Engineer: The target is the Defence against restriction A C-terminal domain-containing protein: MIFVPLLHYFKCKNQYSGSEDGMRYLLSPGKRSVPDPDGGEGAQKEEAILTVDIWPDPWALDRTDPALRRKMVFPLTDEGRAAAAEYLSSAYSTDLALWKQRPSILDCEPWSPPPKGEDAESGESK

The starting nanobody, numbered sequentially along its chain, is: QVQLVESGGGLVQAGGSLRLSCAASGSLSRYQMVGWYRQAPGKQRELVAAIILNYFKLYADSVKGRFTLSRDNAKNTVYLQMNSLKPEDTAVYYCNVQDSGAYWGQGTQVTVSS

In silico complex, binder last:
């Protein structure tokens, strides 16, 4: 069963990270700017959101091949939390073969971003 | 076990529109999640749009404002209206419904030419 904290946990600005049988997930409260129809032309307002990141074991999100990462944004409301929980259950059930791979850290390497700048990688030891 | 039949795919020029349909052999309201995924060659299958818990409509950021998901419960059919299509939308589109398990249609090809 995939655990998702109650809305109040996120309203207190807490993140939650969890896993279900090889599927790792991170729930992050945040805000985004959206147009404010009541504030005149060009006005913006903040919308509270809940961001869901999903990726397979064994590495941290930023060390996992971007092609394997998933991100979806929900409103930070009771309805948005409920929808996020269903989204997580769906992602788990639709790709079981991916999650069950669970490669050992002894048998694979973490993903690294391409080298920044021209000289950053030429001196790296193997 | 529910059967899902997609239709409405095809070749369209960039900027054009298509409407995908998915007819189900039974009621769609019994599923916690009903919607559309897509898979481009060499990429993971990704969620495009879904109705969650029979009311909450969710869209991938890449399609918000261009795609509209709707459902006709009397016809056991879910629709994806795709407007302002881009070459990046080229993929096989799959109808999907979920309860404790996941059920998929065979997919319909959408190709957007520049």
């Amino acid at each position: 069963m995939i655990f998702v904290p109650l809305l109040h946990y996120f309203k207190c600005k807490n993140q939650y990270s969890g896993s279900e049988d090889g599927m790792r997930y991170l729930l992050s409260p945040g805000k985004r700017s959206v147009p404010d129809p009541d504030g005149g032309e060009g006005a913006q307002k903040e919308e509270a959101i809940l961001t869901v990141d999903i990726w397979p074991d064994p590495w941290a999100l930023d060390r996992t091949d971007p092609a394997l990462r998933r991100k979806m944004v929900f409103p930070l409301t009771d309805e948005g939390r409920a929808a996020a929980a269903e989204y997580l259950s769906s992602a788990y059930s639709t790709d079981l073969a991916l999650w069950k791979q669970r490669p050992s850290i002894l048998d694979c390497e973490p993903w690294s971003p391409p080298p920044k700048g021209e000289d950053a990688e030429s001196g790296e030891s193997k | 076990q529910v059967q899902l039949v997609e239709s409405g795919g095809g070749l369209v020029q960039a900027g054009g529109s298509l409407r995908l349909s998915c007819a189900a052999s039974g009621s769609l309201s019994r599923y916690q999640m009903v919607g559309w995924y897509r898979q481009a060659p060499g990429k993971q299958r990704e969620l495009v749009a879904a109705i969650i818990l029979n009311y909450f409509k969710l869209y991938a950021d890449s399609v918000k404002g261009r795609f509209t998901l709707s459902r006709d419960n009397a016809k056991n059919t879910v629709y994806l209206q795709m407007n302002s299509l881009k070459p990046e939308d080229t993929a096989v589109y799959y109808c999907n419904v979920q309860d404790s398990g996941a059920y998929w249609g065979q997919g319909t090809q959408v190709t957007v030419s520049s």

Analyst: All structures and effects here come from computation, not from experiment.

Engineer: The first step mutates the binder's tyrosine 55 to leucine, in CDR2. How does it fare?

Analyst: It scores far below the starting design, which remains our template, the best design so far. Tyr55 rests against the target's Glu79, and with leucine no reliable complex is predicted. A purely hydrophobic side chain may be a poor neighbour for that carboxylate.

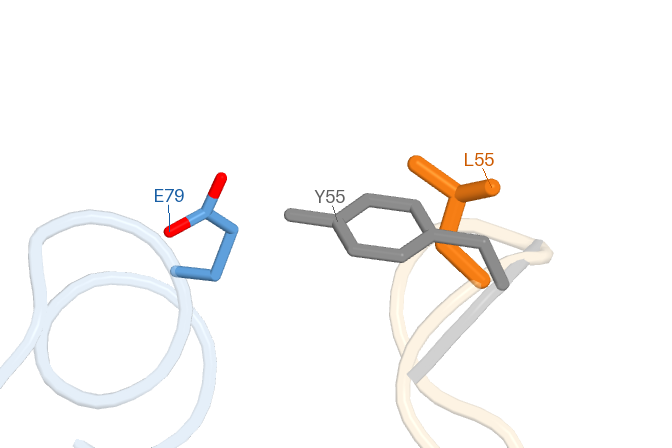
Tyrosine 55 to leucine near Glu79, overlaid on the earlier pose, with the old side chain gray, the new one orange and target residues blue. These views use one predicted model apiece and draw its polar contacts as dashes; only those that persist from model to model count as bonds in the text.

Engineer: What about leucine 53 to alanine with phenylalanine 56 to tyrosine?

Analyst: Predicted binding is sharply reduced. In CDR2, Leu53 lies against the target's Ala82 and Glu86, and Phe56 against its Pro75 and Ala83. The variant has no dependable placement. Either lost bulk at 53 or a hydroxyl in a nonpolar patch could be responsible.

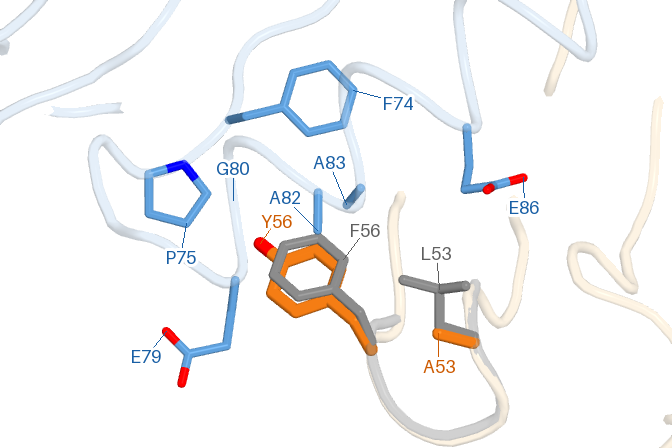
Leucine 53 to alanine and phenylalanine 56 to tyrosine, overlaid on the earlier pose near Pro75, Ala82, Ala83 and Glu86.

Engineer: And tyrosine 55 to asparagine?

Analyst: This scores below the template, though less severely than leucine. The docking is again uncertain. Polarity alone apparently cannot replace the ring against the target's Glu79.

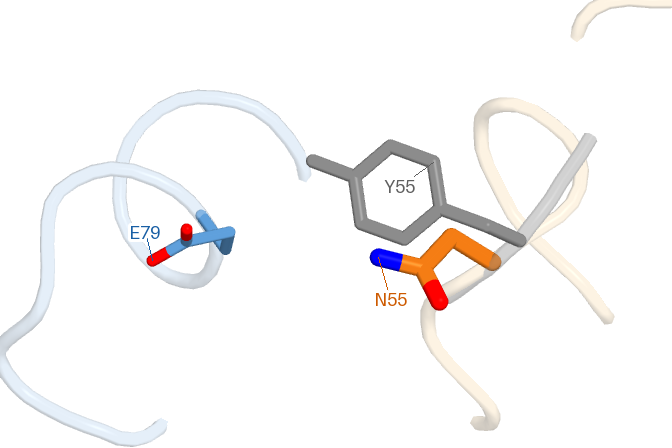
Tyrosine 55 to asparagine beside Glu79.

Engineer: Suppose we pair phenylalanine 56 to tyrosine with tyrosine 59 to arginine.

Analyst: Predicted affinity is much lower, with no convincing pose. Tyr59, also in CDR2, only grazes the target's Met72, while Phe56 covers its Pro75 and Ala83. Both variants containing Tyr56 fall, which casts suspicion on the hydroxyl without isolating it.

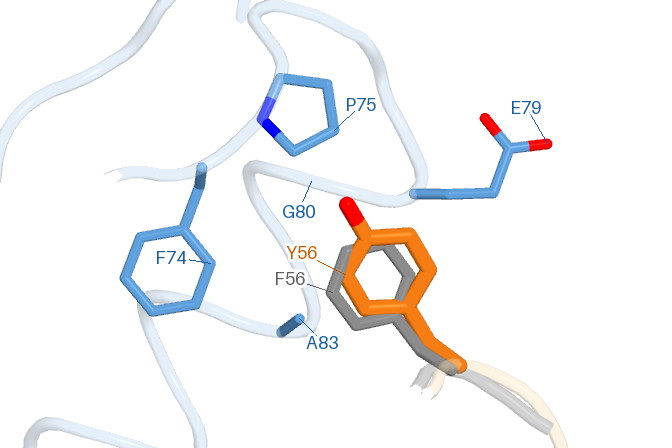
Phenylalanine 56 to tyrosine, overlaid on the earlier pose near Phe74, Pro75 and Ala83.

Engineer: How does leucine 53 to valine do?

Analyst: It scores far below the template, and its placement is unresolved. Valine is still hydrophobic, but shorter and branched nearer the backbone, so it probably cannot match leucine's fit against the target's Ala82 and Glu86.

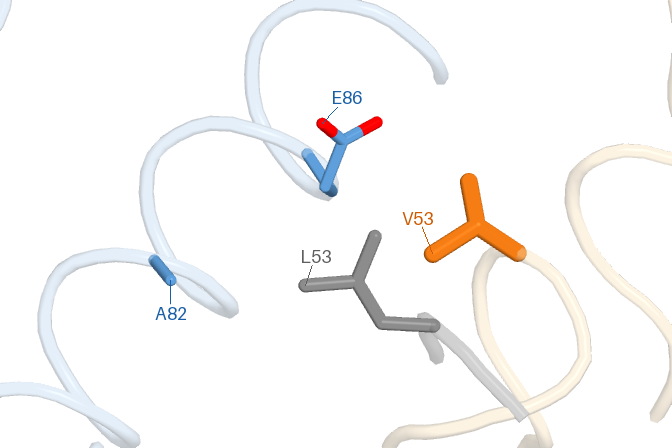
Leucine 53 to valine beside Ala82 and Glu86.

Engineer: In CDR3, what about glutamine 98 to serine with alanine 102 to threonine?

Analyst: Predicted binding is improved, and this becomes the template. Ser98 keeps the hydrogen bond Gln98 makes to the target's Ser90. Ala102 only brushes the target's Ser93 and Thr94, whereas Thr102 hydrogen-bonds to Thr94. Elsewhere, the binder's Met33 gains packing on Tyr87 and its Tyr37 loses a bond to Ser90. Small hydroxyl side chains seem to suit this polar stretch of helix, though the credit cannot be divided.

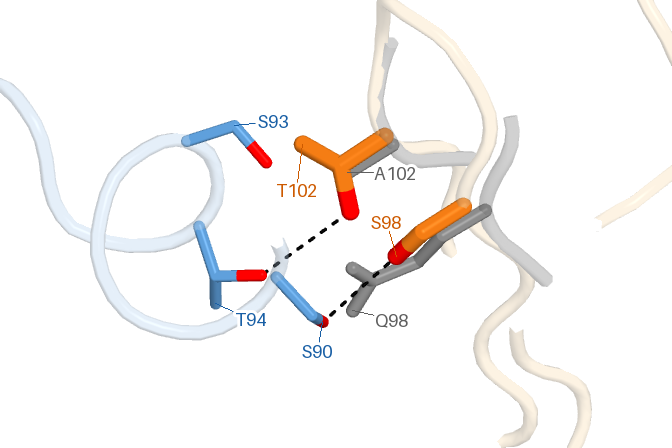
Glutamine 98 to serine and alanine 102 to threonine beside Ser90, Ser93 and Thr94.

Engineer: Next is glutamine 32 to asparagine with leucine 58 to isoleucine.

Analyst: Predicted binding is essentially unchanged, so the template stays. In CDR1, Asn32 keeps glutamine's packing on the target's Glu86 and adds a hydrogen bond to it. In CDR2, Ile58 lies against the target's Met72 and Phe74, as leucine does. Both mutations could be neutral, or they could cancel.

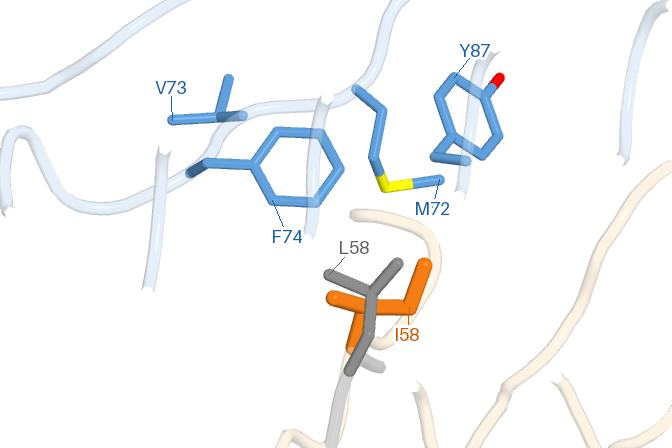
Leucine 58 to isoleucine beside Met72 and Phe74.

Engineer: And tyrosine 55 to histidine with aspartate 99 to glycine?

Analyst: Predicted affinity is higher, and both mutations enter the template. His55 has no persistent target contact here, giving up tyrosine's packing on Glu79, and CDR3 position 99 has none before or after. The binder's Thr102 gains a hydrogen bond to Ser93. Direct contacts at the mutated sites don't explain the gain; glycine may let CDR3 settle differently.

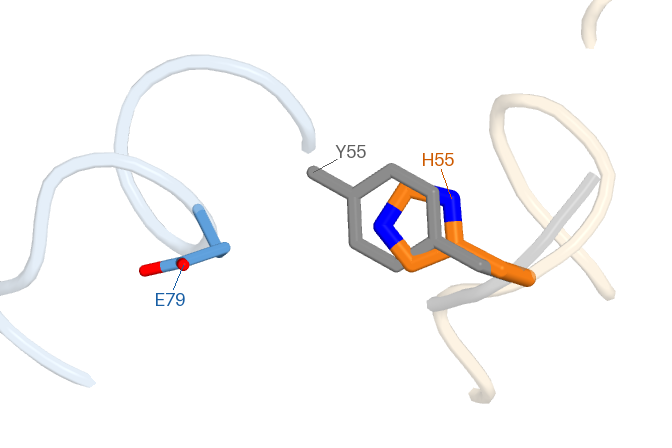
Tyrosine 55 to histidine near Glu79.

Engineer: What happens with isoleucine 52 to phenylalanine and leucine 58 to glutamate?

Analyst: The pair scores far below the template and yields no trustworthy complex. Ile52, in CDR2, fits against the target's Ala83 and Glu86, where a ring may be too bulky. Glutamate at 58 would bring charge to the hydrophobic Met72 and Phe74. Either could be enough.

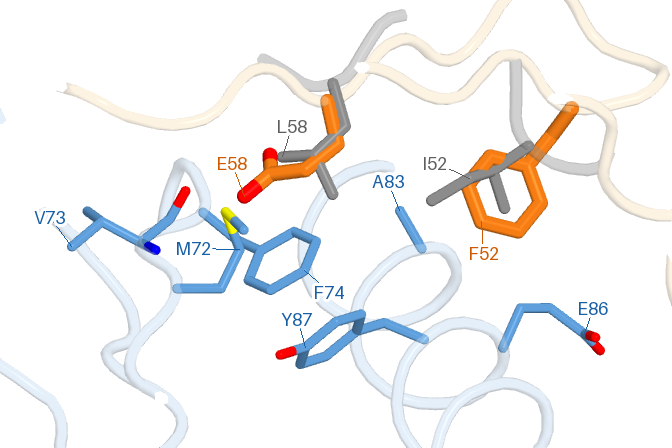
Isoleucine 52 to phenylalanine and leucine 58 to glutamate, overlaid on the earlier pose near Met72, Phe74, Ala83 and Glu86.

Engineer: What does threonine 102 to serine do?

Analyst: It greatly reduces predicted binding. Thr102 hydrogen-bonds to the target's Ser93 and packs against Thr94, while serine hardly reaches either. Since the hydroxyl remains, threonine's methyl group probably supplies packing and helps orient the bond.

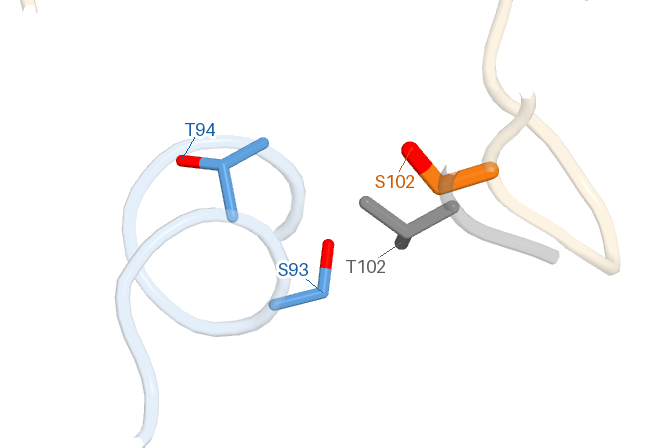
Threonine 102 to serine beside Ser93 and Thr94.

Engineer: How about leucine 53 to isoleucine with leucine 58 to phenylalanine?

Analyst: Predicted affinity is far lower, and the docking is uncertain. Isoleucine branches like the earlier valine, so it may fit poorly by the target's Ala82 and Glu86, while phenylalanine may crowd its Met72 and Phe74. Keeping both sites hydrophobic is not sufficient.

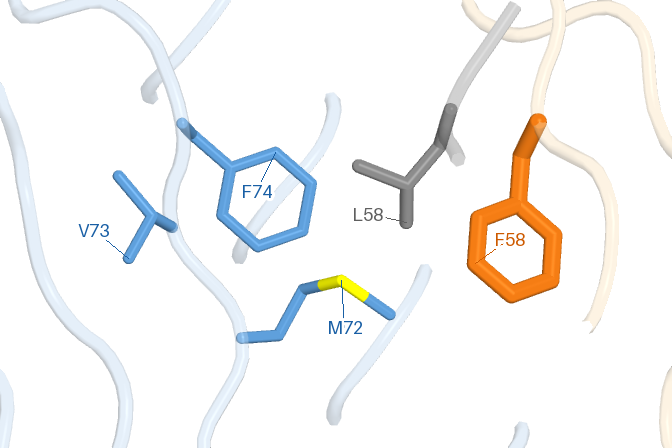
Leucine 58 to phenylalanine beside Met72 and Phe74.

Engineer: Then isoleucine 52 to tryptophan with serine 98 to tyrosine?

Analyst: That scores well below the template, without a credible pose. Large rings replace both Ile52, against the target's Ala83 and Glu86, and Ser98, bonded to its Ser90. Crowding at either site is plausible.

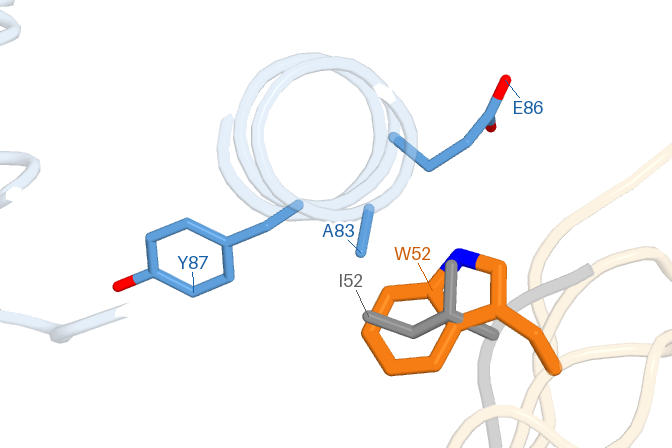
Isoleucine 52 to tryptophan, overlaid on the earlier pose near Ala83, Glu86 and Tyr87.

Engineer: And threonine 102 to methionine?

Analyst: Predicted binding is strongly reduced, with no settled placement. Methionine lacks the hydroxyl that bonds to the target's Ser93, and is long and flexible where threonine sits compactly against Thr94. Together with the serine result, this suggests both shape and hydroxyl matter.

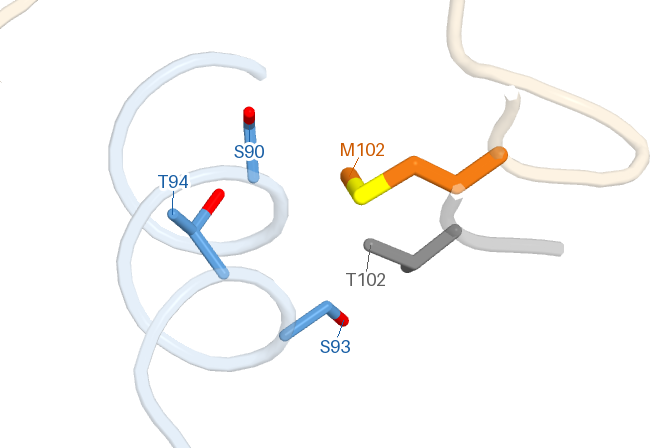
Threonine 102 to methionine beside Ser90, Ser93 and Thr94.

Engineer: What about serine 98 to glutamine with threonine 102 to serine?

Analyst: It scores far below the template, and no reliable complex emerges to show whether the bonds to the target's Ser90 and Ser93 survive. Ser102 alone already causes a large drop, so this says little about restoring Gln98.

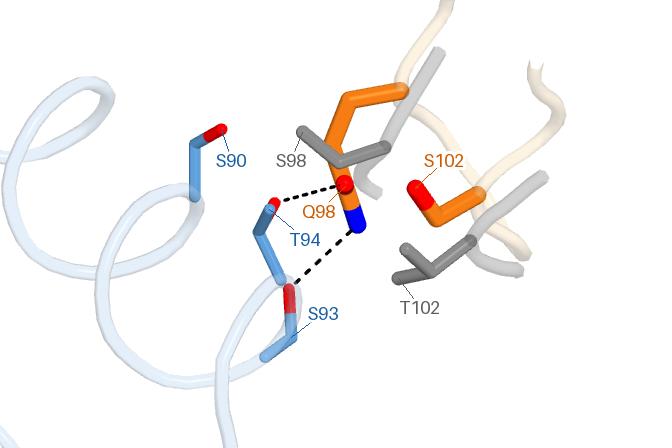
Serine 98 to glutamine and threonine 102 to serine beside Ser90, Ser93 and Thr94.

Engineer: Consider methionine 33 to asparagine with isoleucine 52 to tyrosine.

Analyst: Predicted affinity is much lower. In CDR1, Asn33 trades methionine's packing on the target's Tyr87 and Ser90 for a hydrogen bond to Glu86. Tyr52 lies against Glu86 and Tyr87, leaving Ala83. The binder's Tyr37 regains its bond to Ser90, but its Gln32 loses Glu86, and its Arg45 loses both a bond to the Thr94 backbone and a salt bridge with Asp95. The new bonds apparently cannot make up for the wider disruption.

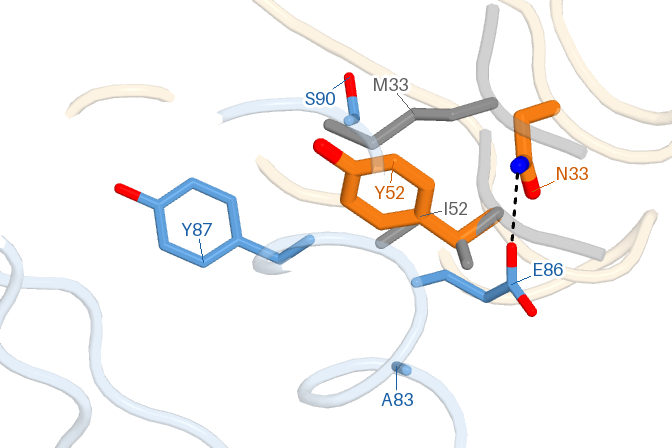
Methionine 33 to asparagine and isoleucine 52 to tyrosine beside Ala83, Glu86, Tyr87 and Ser90.

Engineer: And phenylalanine 56 to leucine with serine 98 to tyrosine?

Analyst: The variant scores far below the template, its pose uncertain. Phe56 here spans the target's Phe74, Pro75, Glu79, Gly80 and Ala83, a surface leucine may cover poorly. But Tyr98, replacing the serine bonded to Ser90, also appears in an earlier large drop, so the cause is ambiguous.

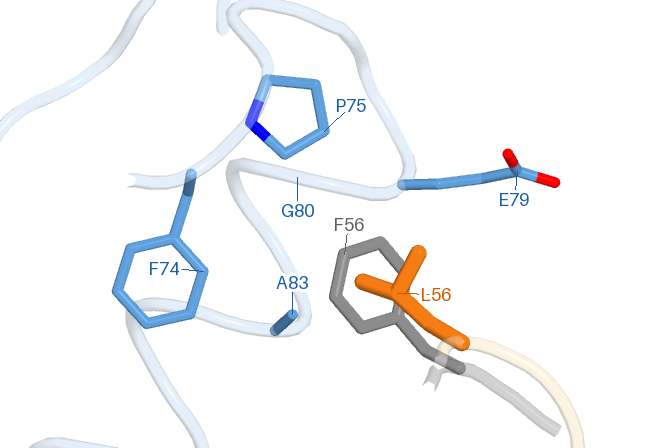
Phenylalanine 56 to leucine beside Phe74, Pro75, Glu79, Gly80 and Ala83.

Engineer: What does glutamine 32 to asparagine do alone?

Analyst: It improves predicted binding and joins the template. The shorter amide keeps the packing on the target's Glu86 and seems better placed to donate the hydrogen bond it gains there. Ile58 may have masked this benefit earlier, although the template has also changed since then.

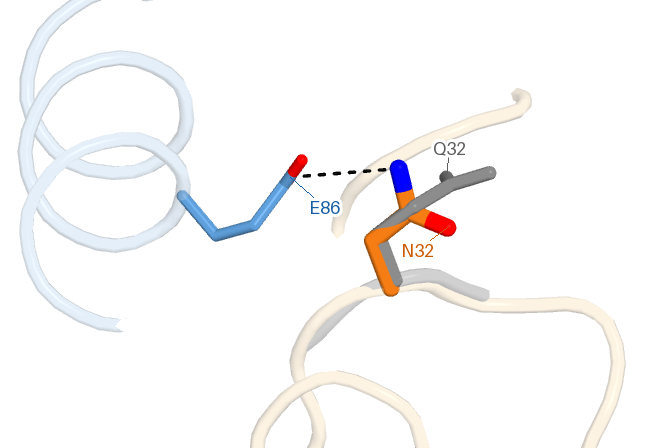
Glutamine 32 to asparagine beside Glu86.

Engineer: How about leucine 53 to glutamine with phenylalanine 56 to tryptophan?

Analyst: Predicted affinity is far lower, with no dependable docking. Glutamine removes leucine's nonpolar packing against the target's Glu86, and tryptophan may overfill the space by its Pro75, Glu79, Gly80 and Ala83. Their effects cannot be separated.

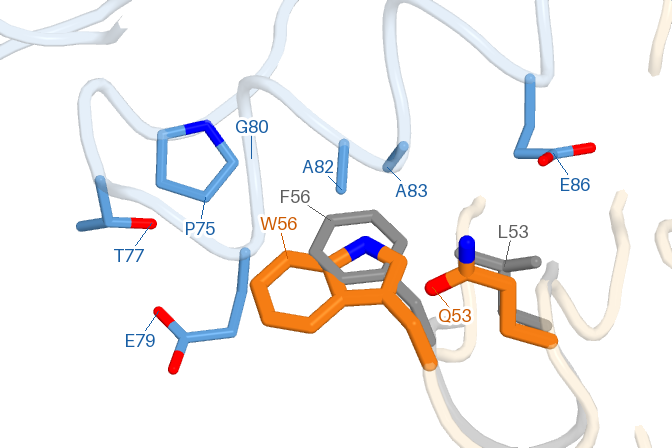
Leucine 53 to glutamine and phenylalanine 56 to tryptophan beside Pro75, Glu79, Gly80, Ala83 and Glu86.

Engineer: Which design is best overall?

Analyst: The template carrying Asn32, His55, Ser98, Gly99 and Thr102. It scores far above the start, with a confidently predicted interface: QVQLVESGGGLVQAGGSLRLSCAASGSLSRYNMVGWYRQAPGKQRELVAAIILNHFKLYADSVKGRFTLSRDNAKNTVYLQMNSLKPEDTAVYYCNVSGSGTYWGQGTQVTVSS

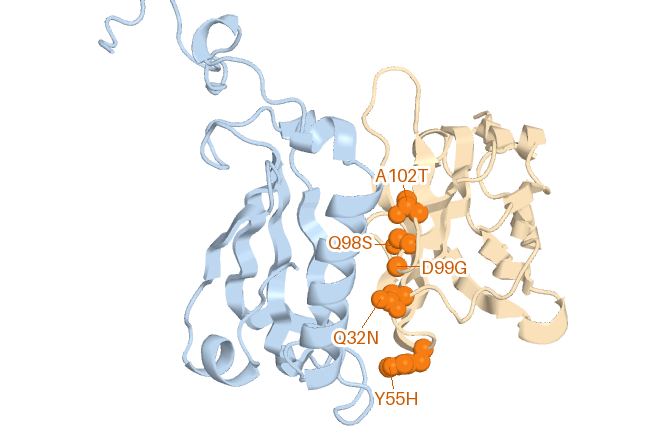
The final complex, with the target pale blue, the binder pale orange and side chains that differ from the start as orange spheres.

Engineer: So what does this target want from a binder?

Analyst: The predictions favor closely fitted hydrophobic side chains over its strand and adjoining helix: the binder's Leu47 and Leu58 on Met72, Phe56 on Pro75 and Ala83, Ile52 and Leu53 by Glu86, and Met33 on Tyr87. Of these, only Leu53 is probed alone.

Along the helix they favor compact hydrogen-bonding partners: Asn32 for the target's Glu86, Ser98 for Ser90, and Thr102 for Ser93, with packing on Thr94. His55 bonds to Glu79 in the final model, though its benefit is never separated from Gly99's. In the framework, Trp104 packs on the target's Thr94 and Asp61 forms a salt bridge with its Arg32.

The clearest things to avoid are valine at 53, leucine or asparagine at 55, and serine or methionine at 102. On evidence from paired mutations only, the predictions also disfavor rings at 52 and 98, charge or extra bulk at 58, and replacing Phe56.